The target is glutaredoxin from Euryarchaeota.

Target sequence: MSLKDEMDFELRHVDGEIETDAVLFALSTCGWCKQTRMYLEMEEISYDYVYVDLTEGEEREKILAVLDKYNPDQSFPTLVLNDGKDVILGFEEEEIEAAVARA

Starting binder: DEDEEVLRRLLRRFLEFLLSEFEIFMRHAGGGGGDEDIEWWARFKVENFEFFVRFMLRKLERRRRRRRRRRRRRRR

This is the structural model for those sequences.
């Protein structure tokens, strides 16, 4: 079962020349989350994301359950890729670059 | 030229990002036109524009260094 198969909720997709299975858990008010998105987009790395603070009810509960599996501290941003093998906490350009190179 | 094309793609990506964020803002928080909306948008633009400019400058600097290395190798 791929990483995206675990995501029983809606994600926003962003295309990029470098295709990945990356999923970004974010907050719409979080500066590091926006910097992570801009970095990915400017490096032309594809990804999906969700602004958890803009969800509610059962959808939010599903999102938080998946996030908890990869990051029990539930901090933002959390970027998960390579079938869940790489989990990057916070805005970390070097870690993102390395994880994308492994994809 | 090649640097100009790189800058155009980066600007397009940045504008697409801003438009996406504006759509999200209007859908969930905006539309009232109050002082709080204006302040949020102004702060959002400043923070994101600074990041974009820094990223763009790094990209151009890396390209300039690569061209200088090629010219030095050819002269040797």
């Amino acid at each position: 079962m791929s990483l995206k198969d675990e995501m029983d909720f809606e994600l926003r997709h962003v295309d990029g020349e470098i295709e990945t299975d990356a999923v970004l858990f974010a907050l719409s008010t979080c500066g590091w989350c926006k910097q992570t998105r801009m970095y990915l987009e400017m490096e032309e790395i594809s990804y999906d994301y969700v602004y958890v603070d803009l969800t509610e009810g059962e959808e939010r509960e599903k999102i938080l359950a998946v996030l908890d599996k990869y990051n029990p501290d539930q901090s933002f941003p959390t970027l998960v890729l390579n079938d869940g093998k790489d989990v990057i906490l916070g805005f970390e350009e070097e870690e993102i670059e390395a994880a994308v190179a492994r994809a | 030229d090649e640097d100009e094309e790189v800058l155009r793609r980066l600007l397009r990506r940045f504008l697409e990002f801003l438009l996406s964020e504006f759509e999200i803002f209007m859908r969930h928080a905006g539309g009232g036109g109050g002082d709080e909306d204006i302040e949020w948008w102004a702060r959002f633009k400043v923070e994101n524009f600074e990041f974009f400019v820094r990223f763009m400058l790094r990209k151009l600097e890396r390209r300039r260094r690569r061209r200088r290395r090629r010219r030095r190798r050819r002269r040797r």

The structures and the changes in binding described here all come from a computer model, and none is measured.

What happens when the binder takes H28I in its first helix and F55Y in its second? Predicted affinity falls. I28 touches target L54 as the histidine did. Y55 keeps the phenylalanine's contacts with target Y39, M42 and E43 and adds a hydrogen bond to E43, while binder R13 gains contact with target M42. These contacts do not explain the decline, but they show that an extra hydrogen bond need not improve a design. The starting binder remains the working design.

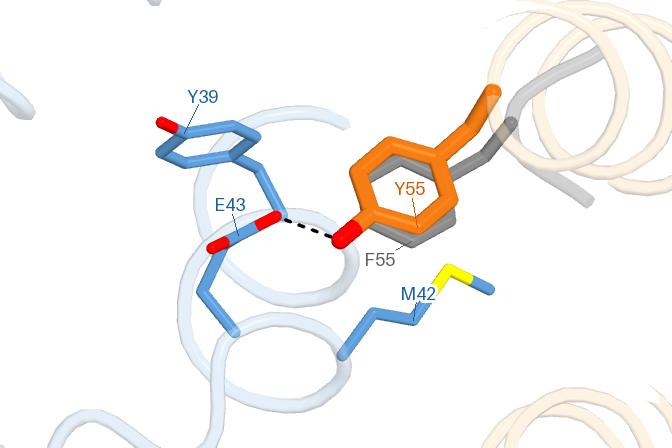
F55Y beside target Y39, M42 and E43, with the old side chain gray, the new one orange and target residues blue. Each close-up shows one of several predicted models, with close polar atoms joined by dashes; the description keeps to bonds found in a majority of the models.

Can methionine stand in for phenylalanine in both helices, through F17M and F44M? The predicted effect is strongly negative. In the working design, F17 lies against target K34, R37 and M38, and F44 against K34. The mutant cannot be placed on the target reliably. Methionine is hydrophobic too, but its flexible chain may be a poor substitute for a broad, rigid ring at one or both sites.

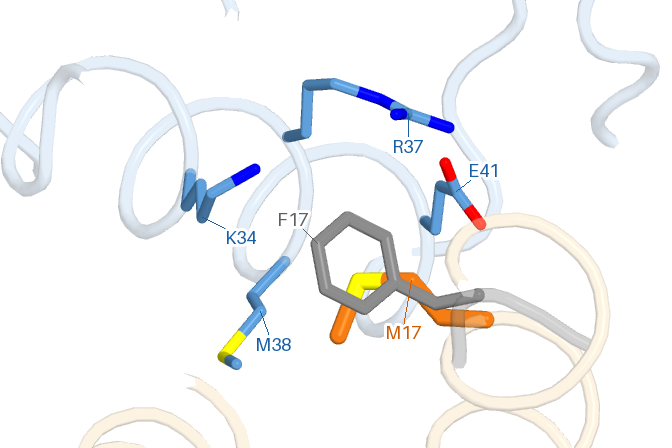
F17M with target K34, R37, M38 and E41.

How does the first helix respond to L10K with H28Y? Predicted affinity falls sharply. K10 retains the leucine's contact with target M42 and adds a hydrogen bond to its backbone, and Y28 still meets target L54. Binder F14, however, loses touch with M42. A charged side chain may disturb the hydrophobic cluster around that methionine, though the tyrosine could share the blame.

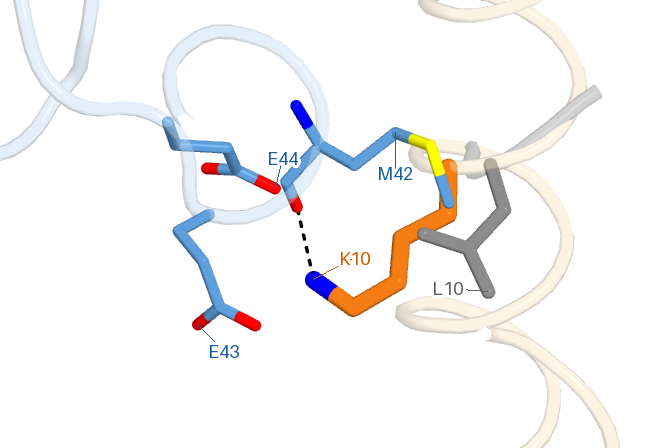
L10K near target M42, E43 and E44.

What does E21F do on its own in the first helix? Its predicted effect is large and negative. Binder E21 forms salt bridges with target K34 and R37, and both touches and hydrogen-bonds to target Y51. With phenylalanine there, the model finds no dependable arrangement of the complex. The likely reason is that a nonpolar ring can neither balance those positive charges nor replace the hydrogen bond.

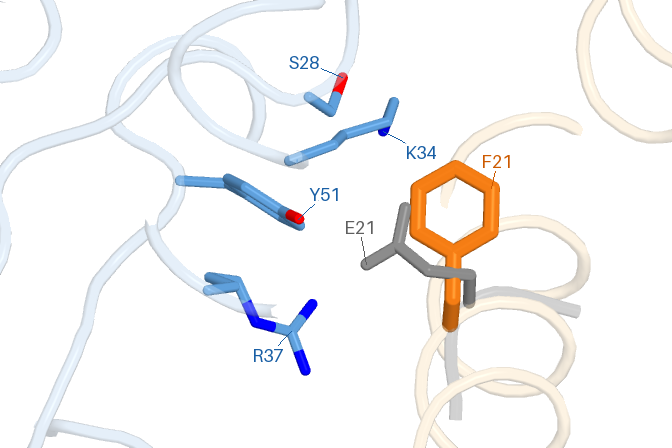
E21F, laid onto the earlier design's pose, with target S28, K34, R37 and Y51.

Suppose F17Y in the first helix comes with F52P in the second: what follows? Predicted affinity falls a long way. Binder F17 normally covers target K34, R37 and M38, and F52 covers M42, but the mutant's position is uncertain. Proline lacks the backbone NH that a helix uses for hydrogen bonding, so it is a natural suspect. The tyrosine's added hydroxyl cannot be cleared either.

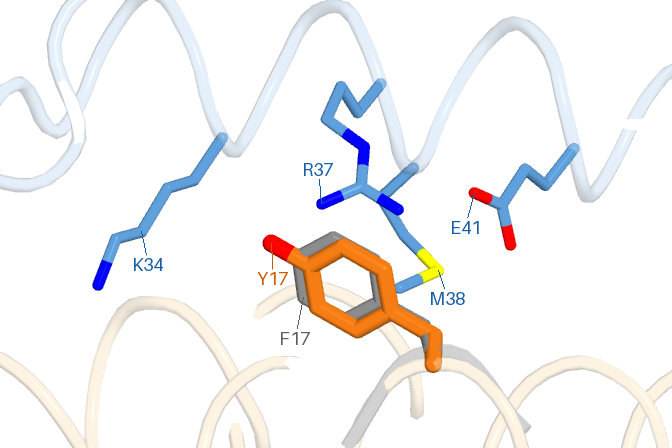
F17Y with target K34, R37, M38 and E41.

What about F14Y and F17K, a turn apart on the first helix? The predicted effect is heavily negative. The original rings both touch target M38, with F14 also reaching M42 and F17 reaching K34 and R37. The mutant has no trustworthy binding geometry. Both mutations add polarity over a hydrophobic patch, and the lysine may also be repelled by target K34 and R37.

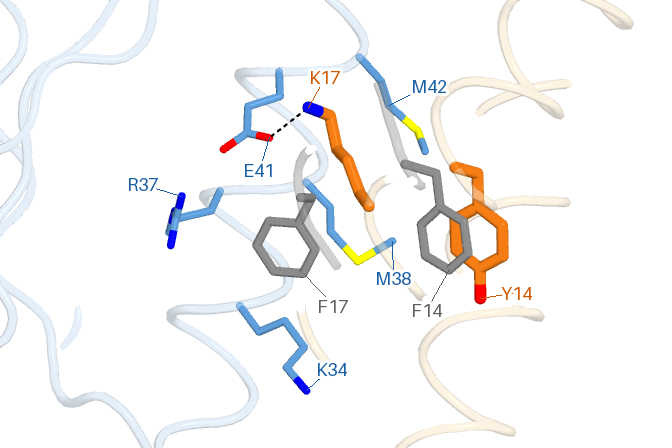
F17K and F14Y with target K34, R37, M38, E41 and M42.

How does the second helix fare with F51L and F55D? Predicted affinity falls steeply. Where F51 reached target Q35, M38 and F91, leucine only grazes Q35. D55 keeps target M42, gives up Y39 and E43, and brings its negative charge near target E93. Binder R9 gains contact with target E44, but binder F14, F17 and N48 lose M42, K34 and M38 respectively. Smaller side chains and charge repulsion plausibly combine to loosen the interface.

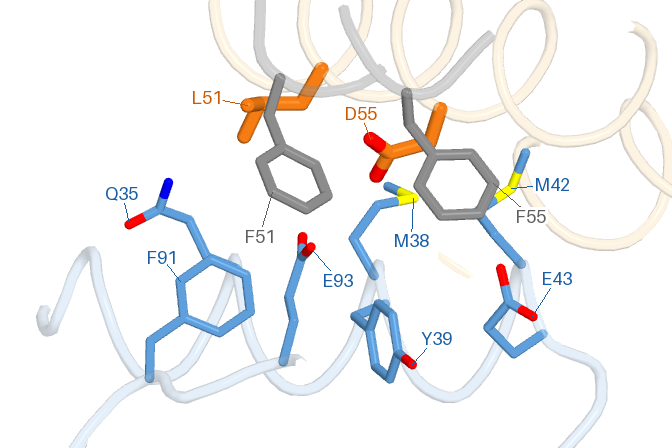
F55D and F51L with target Q35, M38, Y39, M42, E43, F91 and E93.

What comes of S20T in the first helix and F44L in the second? Predicted affinity rises. Binder S20 brushes target R37 and Y49, and threonine extends that light contact to target R12. L44 rests against target K34 as the ring did. Elsewhere, binder R9 gains contact with target E44 and a hydrogen bond to the backbone of M42. A subtly better fit may be responsible, though neither mutation can be credited alone. This mutant becomes the working design.

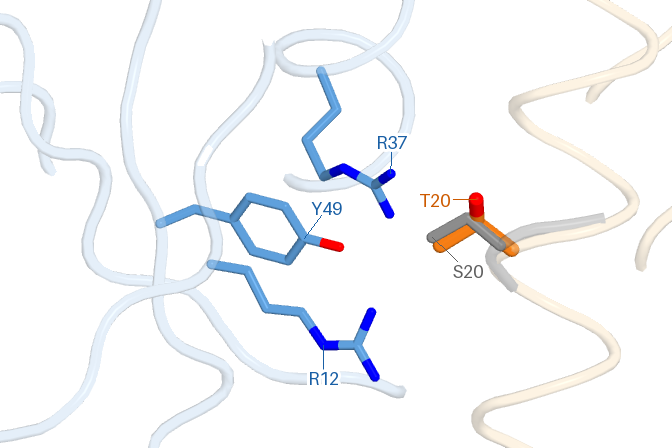
S20T with target R12, R37 and Y49.

Does R58K, in the second helix, make a difference? The predicted effect is essentially neutral. Lysine forms the same salt bridge with target E93 as arginine, suggesting that either positive side chain serves here. The working design keeps R58.

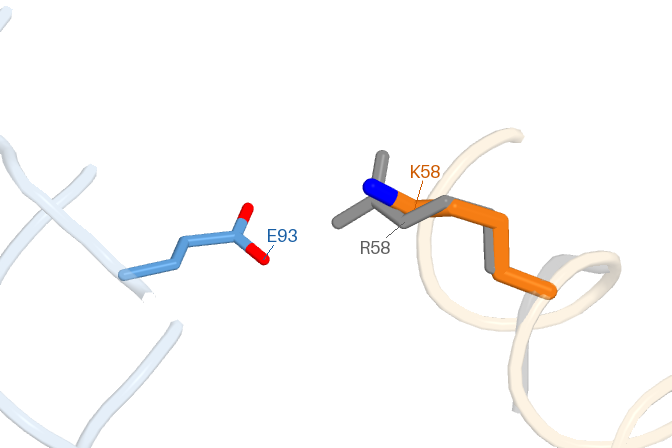
R58K with target E93.

What if F17Y is paired with I24V, also in the first helix? Predicted affinity falls substantially. Binder F17 sits against target K34, R37 and M38, and I24 against target R12 and Y51, whereas the mutant cannot be positioned with any certainty. Valine's shorter reach may matter. Still, every mutant so far that replaces F17 has lost a reliable placement, which points toward that residue even though it has never changed alone.

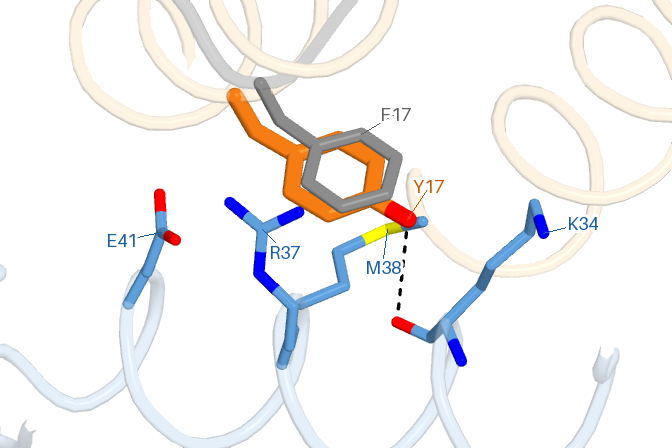
F17Y alongside target K34, R37, M38 and E41.

How does the single mutation E21M turn out? The predicted effect is markedly negative. Methionine is slender and flexible like glutamate, but cannot make its salt bridges to target K34 and R37, and is a poor hydrogen-bond partner for Y51. The modelled complex is again unreliable. Since both a ring and a flexible nonpolar chain do badly here, the carboxylate is probably what counts.

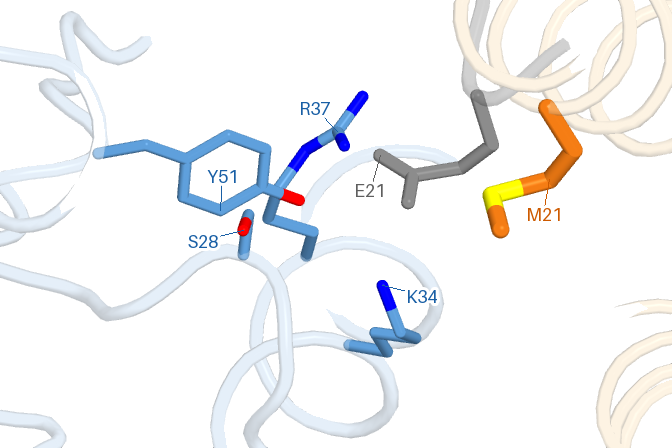
E21M, laid onto the earlier design's pose, with target S28, K34, R37 and Y51.

Where do H28F and F55K, one in each helix, take the design? Predicted affinity falls far below that of the working design. Binder H28 touches target L54, and F55 touches target Y39, M42 and E43, but the mutant has no well-defined placement. Lysine might seem a good partner for the nearby acidic residues, yet losing hydrophobic cover may cost more. The contribution of F28 cannot be separated out.

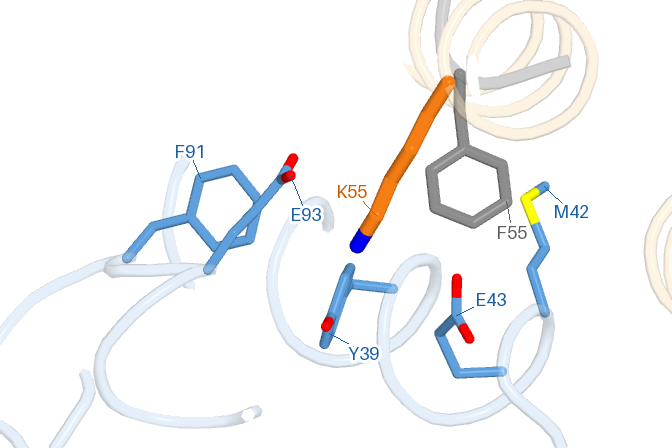
F55K, laid onto the earlier design's pose, with target Y39, M42, E43, F91 and E93.

What does K45M do in the second helix? The predicted effect is positive. Neither the lysine nor the methionine touches the target consistently. Binder W40 gains contact with target T29, while binder R9 loses its hydrogen bond to the M42 backbone. The benefit therefore seems indirect, perhaps a shift in how the helix sits, and the contacts do not settle it. K45M joins the working design.

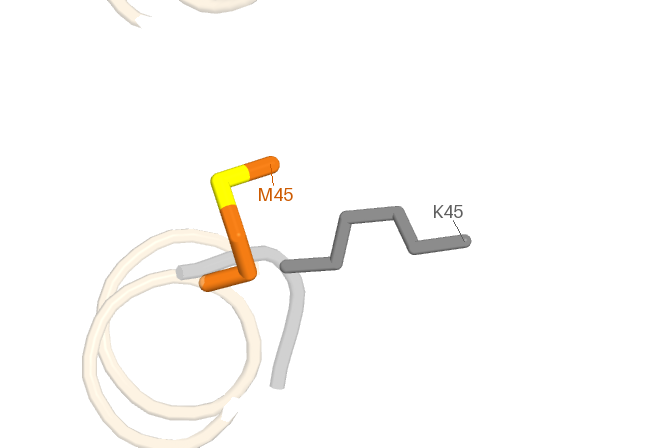
K45M, with no target residue close enough to be drawn.

And N48M with R62Q, further along the same helix? Predicted affinity rises. Binder N48 touches target M38, whereas M48 spreads across K34, Q35 and M38. Glutamine at position 62 gives up the arginine's faint contact with target E43. The longer, nonpolar methionine filling space along the target's helix is the likelier explanation, though it is not tested alone. Both mutations are carried forward.

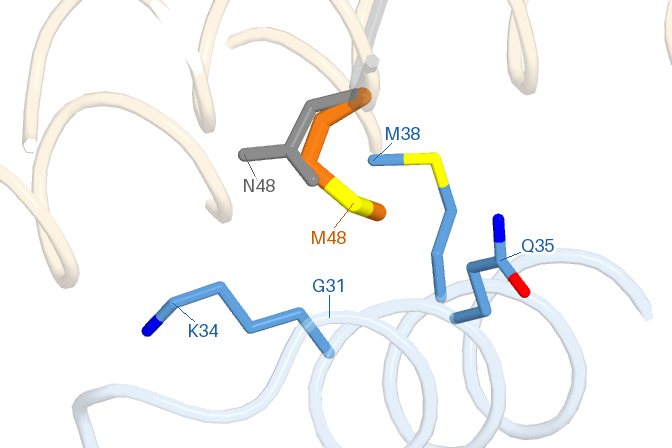
N48M with target G31, K34, Q35 and M38.

What is the result of W41F and F55L, both in the second helix? Predicted affinity holds about steady. Binder position 41 has no lasting target contact with either ring. L55 keeps target M42 but lets go of Y39 and E43. Unless the mutations offset each other, nonpolar contact with M42 may be enough at position 55. Neither is adopted.

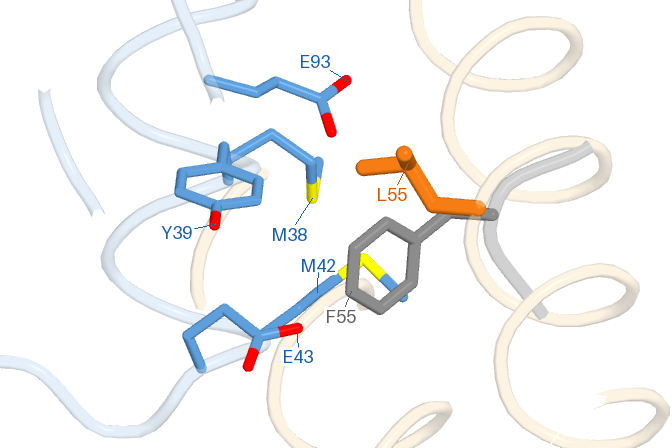
F55L with target M38, Y39, M42, E43 and E93.

How do E23M in the first helix and F51M in the second compare? Their predicted effect is strongly negative. M23 loses the glutamate's salt bridge with target R12. M51 keeps target Q35, M38 and F91 and adds Y39. Binder I24 also loses target R12, and binder R13 shifts toward target E44, giving up its contact and backbone hydrogen bond with E41. The lost salt bridge is a plausible cause, but methionine may also fit less well than the ring. The working design stays as it is.

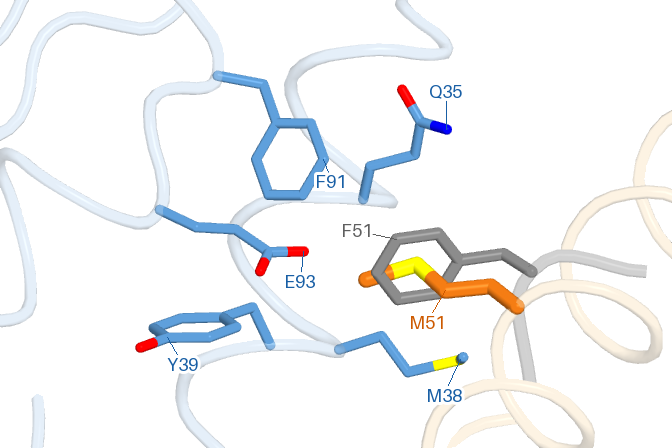
F51M with target Q35, M38, Y39, F91 and E93.

The best design overall carries S20T, F44L, K45M, N48M and R62Q. Its predicted affinity is far above the starting binder's, and its interface is modelled with confidence, with binder M45 now reaching target K34.

Final binder: DEDEEVLRRLLRRFLEFLLTEFEIFMRHAGGGGGDEDIEWWARLMVEMFEFFVRFMLRKLEQRRRRRRRRRRRRRR

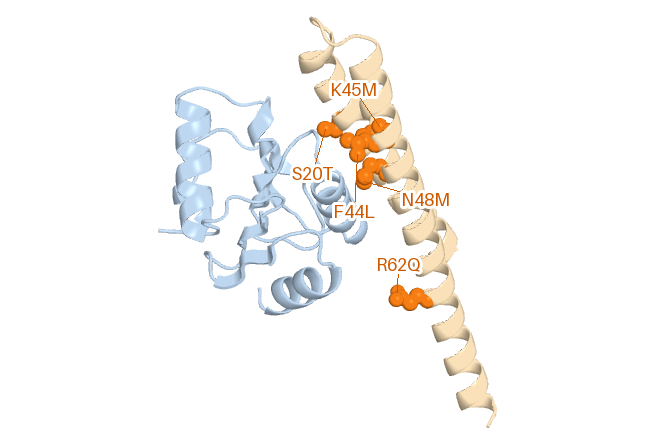
The whole final complex, with the target pale blue, the binder pale orange and side chains that differ from the start as orange spheres.

What does this target want from a binder? The predictions favor hydrophobic cover along the target helix bearing K34, M38 and M42. On the binder, that means L10 and phenylalanines at 14, 17, 51 and 52, though the evidence for each comes from paired mutations. Position 55 appears to accept phenylalanine or leucine. The favored design also has T20, L44, M48 and M45, the only one of its mutations tested alone.

Around this core, the predictions favor complementary charges. The clearest case is binder E21, facing target K34, R37 and Y51. Binder E23 pairs with target R12, beside the nonpolar contact of binder I24. Binder R9 and R13 pair with target E44, K59 with target E43, and either arginine or lysine at 58 with target E93.

The predictions argue against nonpolar replacements for E21 and, less directly, against replacing F17, putting charges at 10 or 55, or placing proline in the second helix. They also show that an added hydrogen bond or contact is not enough to raise expected affinity.